Redesigning a minibinder for a Methylobacterium protein

The target was a baseplate protein J-like domain-containing protein from Methylobacterium.

Target sequence: MRVTVLTPPAALFNVPDAKLQAPVLAEADDLRVAGLLAAAQSRIERSWIGRAFGAQTLEARLDSFDEREIALPWPPLRSVASIVYVNDAGEEQTVDPASYFVFGIGTTGGSVAPIGGRWPSTPRRPEAIRIRYEAGYDDGDPELGTVRQAVLLMATQLHGLTAQDLSLRSESIEGVGETQWTVSDTASRLIMSAADDLLRDFVVWSC

Starting minibinder: DEAAIIFAFVDRWERWLEKTGANNEPNLRMFLALLRPAIRELERRDLSPEQRARFERFKKQAQEIEERLREMSQ

Predicted structure:
Amino acid sequence: MRVTVLTPPAALFNVPDAKLQAPVLAEADDLRVAGLLAAAQSRIERSWIGRAFGAQTLEARLDSFDEREIALPWPPLRSVASIVYVNDAGEEQTVDPASYFVFGIGTTGGSVAPIGGRWPSTPRRPEAIRIRYEAGYDDGDPELGTVRQAVLLMATQLHGLTAQDLSLRSESIEGVGETQWTVSDTASRLIMSAADDLLRDFVVWSC
Amino acid sequence: DEAAIIFAFVDRWERWLEKTGANNEPNLRMFLALLRPAIRELERRDLSPEQRARFERFKKQAQEIEERLREMSQ
């Protein structure tokens, strides 16, 4: 299963507020701050937690209907917009929305399954099936408060790292040594621990 | 010295908190979230007498922030 983002996630932190709450970011221009916030949010959503925090539209592509129940990644699932498949004649067809269930909306286990037994027949070929769905939290959800702060914290760390990467490389060349790399690594570990503490309740359990 | 790096990092964030206002609940939560792992790391280290005194101040500060956050929650 491949998943792509069709509509970018809603930003969890806007640039004016980020500059007011993190003066280090106020020194950077708005375009850079927006990029840092987006990178921080993407890292938290895709790399750390595996959730769609900002509301976004996604498309899952499958080669076949191998299983009756199809789990949709990046919870929480909000809605399924469409299921499109290629039939045995090579023609695109839209699955009737009334012919399948959508389970686990708002949970970590969002999925779809057919009401009456089986999915339609498809030829074996790459990306024969496309499922478009919406995922994420409502903008006003109070649970996003701690996530927003983790995004801001991560954006400030990314800002410091990009500014320091050239400096650390120069200092290593000039014989300043491992201490400058240790400062960067130590700061990164503390920020990562802080972000983990803020995001702890969102971690998806695996059994 | 790893401990000195940790102290400098926390000092930078403390100055930031002072500039943005100590009554901002999200900023207090963020600083507390930084302070806790810093305390855990420092607790495992051999500290000079000066560093030990500063470490004890960090622990007091964390307790004070926790109390303030409880008061804000009412």

All structures and binding effects here were computed, and none was measured.

The first design was E2Y+W16Y+P37Y. On the binder's first helix, E2 had made a hydrogen bond to target T186 and a salt bridge to R189, while W16 lay against target Q21, A22 and P23. On the second helix, P37 rested on target S193. Predicted binding after these replacements was much weaker. No reliable pose emerged, and no single tyrosine could be blamed.

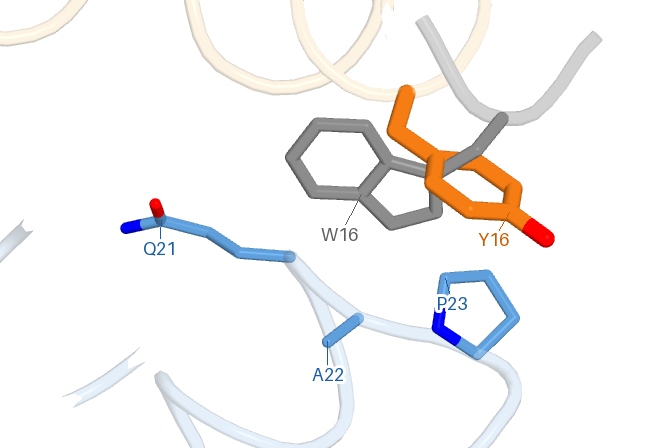
Binder W16Y beside target Q21, A22 and P23, with the old side chain gray, the new one orange and target residues blue. Each close-up shows one of several predicted models, with close polar atoms joined by dashes; the discussion ignores those that don't recur across predictions.

Next came E2N+A33G+R36F. Besides changing E2, it altered binder A33, which sat against target A194 and L198, and binder R36, which grazed target D197. With these replacements, modelled affinity fell steeply. The binder could not be placed with confidence. Losing a salt bridge or loosening a helix with glycine may have contributed.

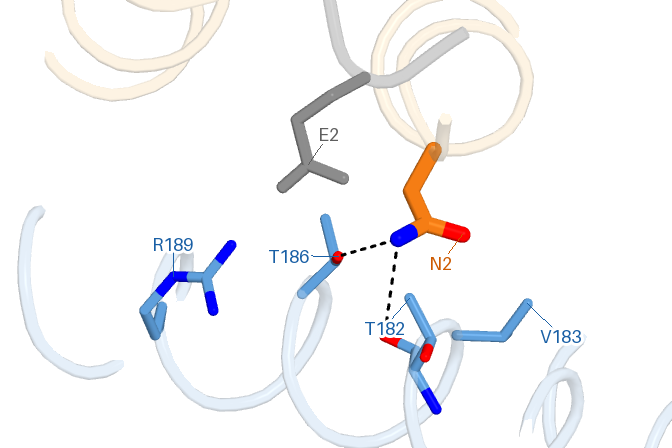
Binder E2N near target T186 and R189.

In I5A+I6V+N27S, binder I5 had leaned on target T186 and I6 on target L190, while N27 brushed target Q21 and Q149. The affinity prediction was an improvement, and this became the running best. Binder A5 and V6 kept their partners, and S27 still skimmed Q21. Binder W13 traded target T156 for A22 and P23, so smaller side chains perhaps let the helix settle differently.

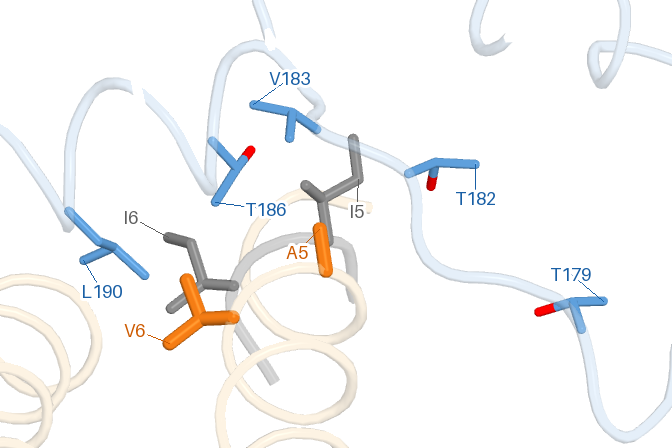
Binder I5A+I6V near target V183, T186 and L190.

R12A removed a first-helix arginine that hydrogen-bonded to the target's Q180 backbone and lay against its W181. In the model, binding moved neither up nor down appreciably, and the running best stood. The alanine found no lasting partner, suggesting that the arginine's contacts were worth little.

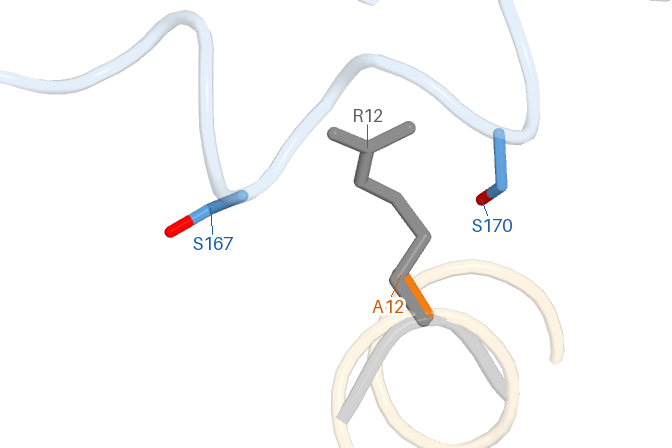
Binder R12A near target S167 and S170, with the old binder laid onto the new pose.

A38Q changed a second-helix alanine that only just reached target L190. Relative to the running best, it was predicted to disfavor complex formation strongly. There was no dependable pose to inspect, but a longer, polar side chain may have fitted poorly beside that leucine.

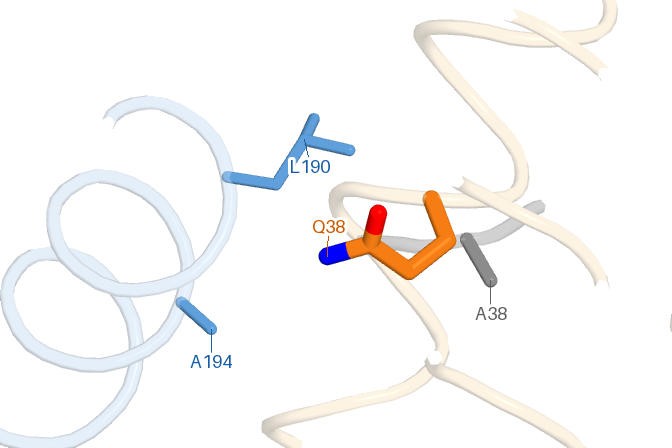
Binder A38Q beside target L190 and A194.

R12F returned to the binder arginine that contacted target Q180 and W181. The modelled complex held about as tightly as the running best, and the replacement was not kept. The ring lay against target V24 and S167, apparently exchanging one dispensable set of contacts for another.

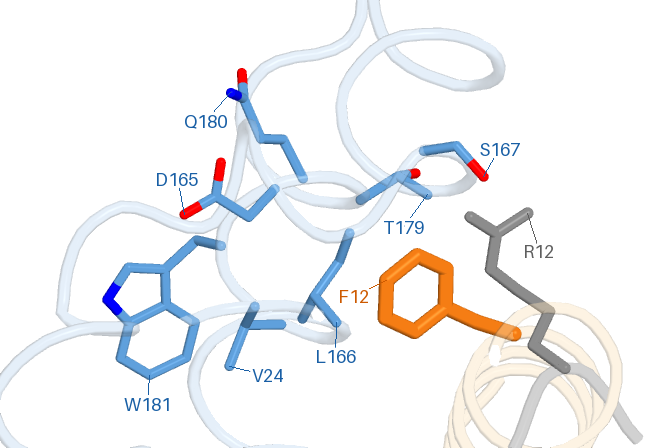
Binder R12F among target V24, S167, Q180 and W181.

P37Y alone replaced the binder proline, which now rested on target S193 and A194. Computed binding was much weaker, with no trustworthy pose. The target helix probably passed too close to admit an aromatic ring, which could by itself account for the first design's result.

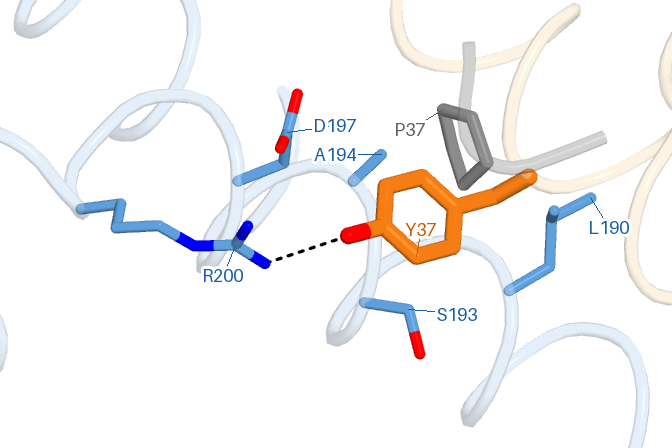
Binder P37Y facing target L190, S193, A194 and D197.

In F9W+A22G+R40H, binder F9 had nestled among target W181, A187, L190 and I191. Binder A22, in a loop, grazed target L20, and binder R40 made a hydrogen bond to target S193 and a salt bridge to D197. Through these changes, predicted affinity dropped sharply. The pose was uncertain, leaving both an overfilled hydrophobic site and a lost charge pair as plausible causes.

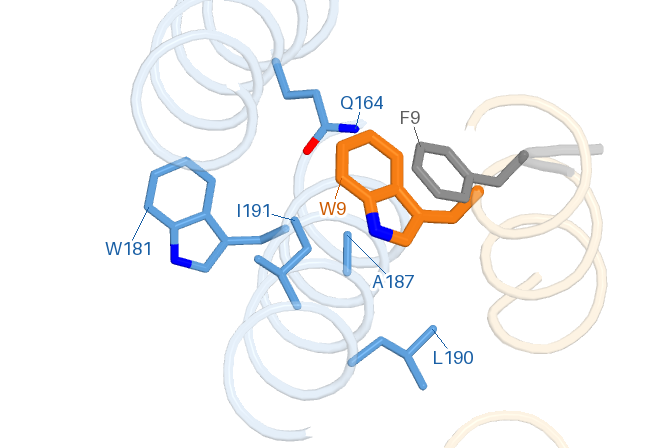
Binder F9W among target W181, A187, L190 and I191.

P26G+R45Q changed binder P26, on the second helix, whose backbone hydrogen-bonded to target Q149, and binder R45, a loop residue close to target R189. Per the model, binding moved upward, and both replacements were carried forward. G26 only brushed target Q21 and Q149, and Q45 made no persistent contact. Relief of repulsion between the arginines was a likely reason, though neither replacement was tried alone.

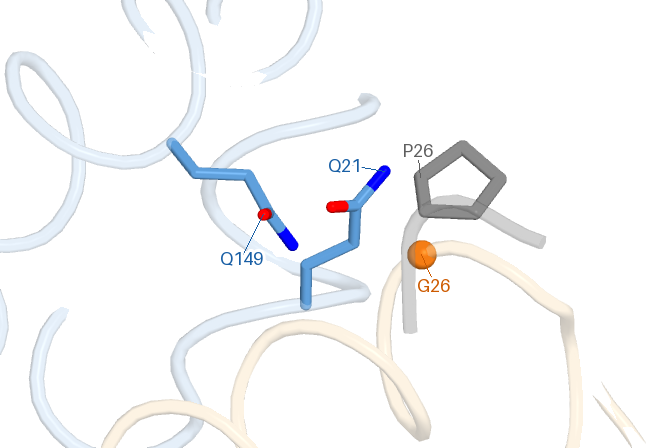
Binder P26G near target Q21 and Q149.

E2T+G26Y+M30I replaced that glycine, the binder glutamate paired with target T186 and R189, and binder M30, which lay on target L152 and L153. It was predicted to disfavor complex formation relative to the running best. Y26 reached target F13, Q21, R148 and Q149, and I30 retained both leucines, but T2 lost the hydrogen bond and salt bridge. The added packing may not have repaid that loss.

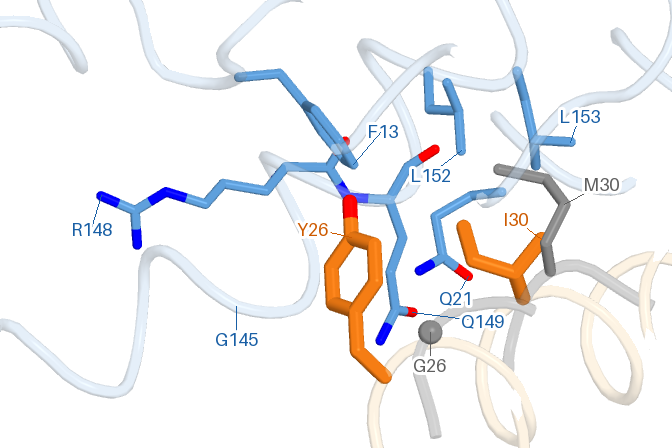
Binder G26Y+M30I near target F13, Q21, R148, Q149, L152 and L153.

P37F again replaced the binder proline over target S193 and A194. The predicted complex held far less tightly than the running best and had no convincing pose. Since phenylalanine lacks tyrosine's hydroxyl, bulk looked like their shared problem.

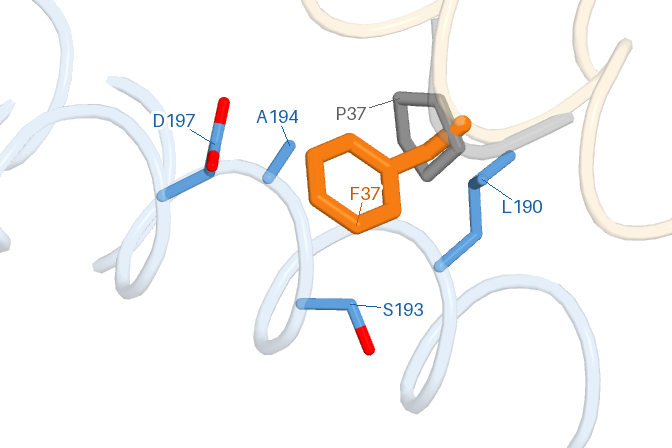
Binder P37F facing target L190, S193, A194 and D197.

In F9L+M30I, binder F9 had covered target A187, L190 and I191, and M30 had touched target L152 and L153. Binding afterward was computed to be much weaker. I30 kept its partners, but L9 fell short of I191, and binder L34 lost target L153 and I191. Leucine probably underfilled the site, although M30I, present in both this design and another weakened one, could not be cleared.

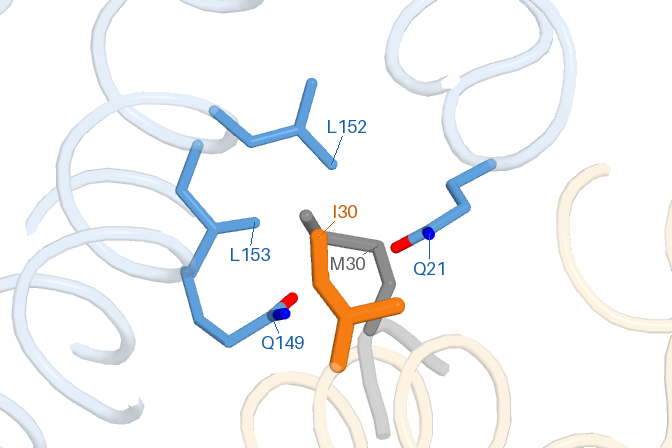
Binder M30I near target Q149, L152 and L153.

W16L+A38V changed binder W16, then against target P23 and E27, and binder A38, at the edge of target L190. With this pair, modelled affinity held roughly steady, and neither was kept. L16 touched target V24, and V38 settled against L190. Position 38 seemed to accept a compact nonpolar group more readily than glutamine, though opposing effects of the pair could have cancelled.

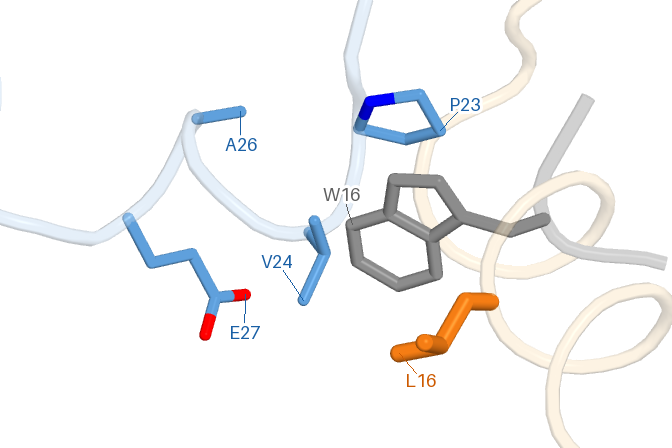
Binder W16L near target P23, V24, A26 and E27.

In W13Y+P37A, binder W13 had only skimmed target V24 and T156 in the running best, while P37 sat on target S193 and A194. The affinity prediction was a large decline. Y13 scarcely reached target Q21, whereas A37 lay against target L190, S193 and A194. These contacts did not explain the loss.

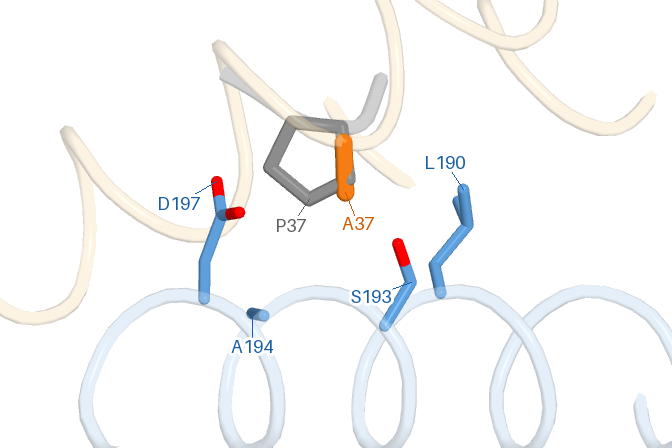
Binder P37A, from W13Y+P37A, beside target L190, S193, A194 and D197.

P37A alone replaced the same proline over target S193 and A194. In the model, binding moved sharply upward, giving a new running best. A37 rested on target L190. Binder W13 gained target L153 and a hydrogen bond to the target's Q21 backbone, and binder W16 gained one to its K19 backbone. Small, helix-friendly alanine may have let the whole binder seat better. The comparison also implicated W13Y in the preceding loss.

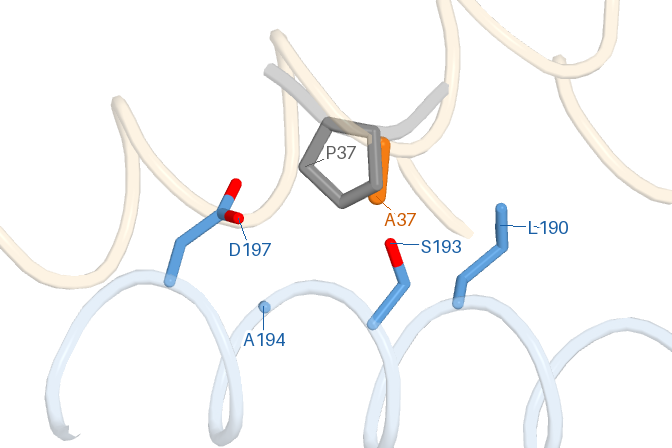
Binder P37A beside target L190, S193, A194 and D197.

R12Y replaced a binder arginine that by now had no stable target contact. Relative to the running best, it was predicted to disfavor complex formation. Y12 lay against target P23, V24, L166 and S167, but both newly gained hydrogen bonds disappeared, and binder L17 lost target Q21. Since phenylalanine had been neutral in an earlier background, the cost may have come from the hydroxyl or from disturbing the new seating.

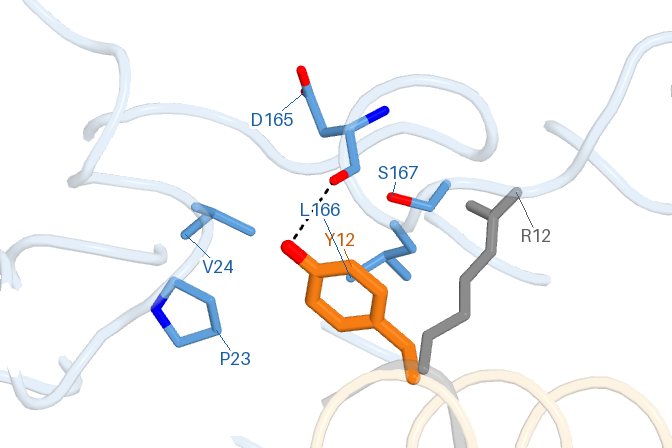
Binder R12Y near target P23, V24, L166 and S167, with the old binder laid onto the new pose.

The best design overall carried I5A+I6V+P26G+N27S+P37A+R45Q. It was predicted to bind far better than the starting minibinder, with a confidently modelled interface.

Final sequence: DEAAAVFAFVDRWERWLEKTGANNEGSLRMFLALLRAAIRELERQDLSPEQRARFERFKKQAQEIEERLREMSQ

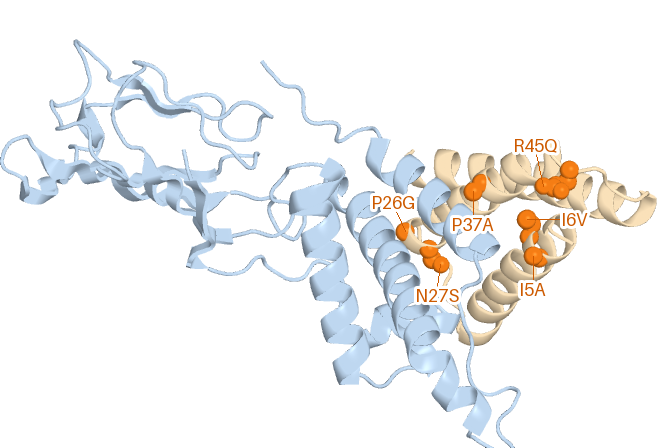
The whole final complex, with the target pale blue, the binder pale orange and side chains differing from the start as orange spheres.

The predictions favored a closely fitted hydrophobic face, with binder F9 on target A187, L190 and I191, and binder M30, A33 and L34 across target L152, L153, A194 and L198. They favored small residues at binder positions 5 and 6 and, most clearly, alanine at 37. Binder W13 and W16 combined packing with backbone hydrogen bonds along target K19 to P23, and W13 appeared the harder to replace. Charges were complementary, with binder E2 and E41 meeting target R189, binder R40 meeting target D197, and a neutral residue at binder position 45.

The predictions argued against aromatic rings at binder position 37 and glutamine at 38 and, from combined replacements only, against changing E2 or F9. Nothing tried at binder position 12 helped, even when it made new contacts.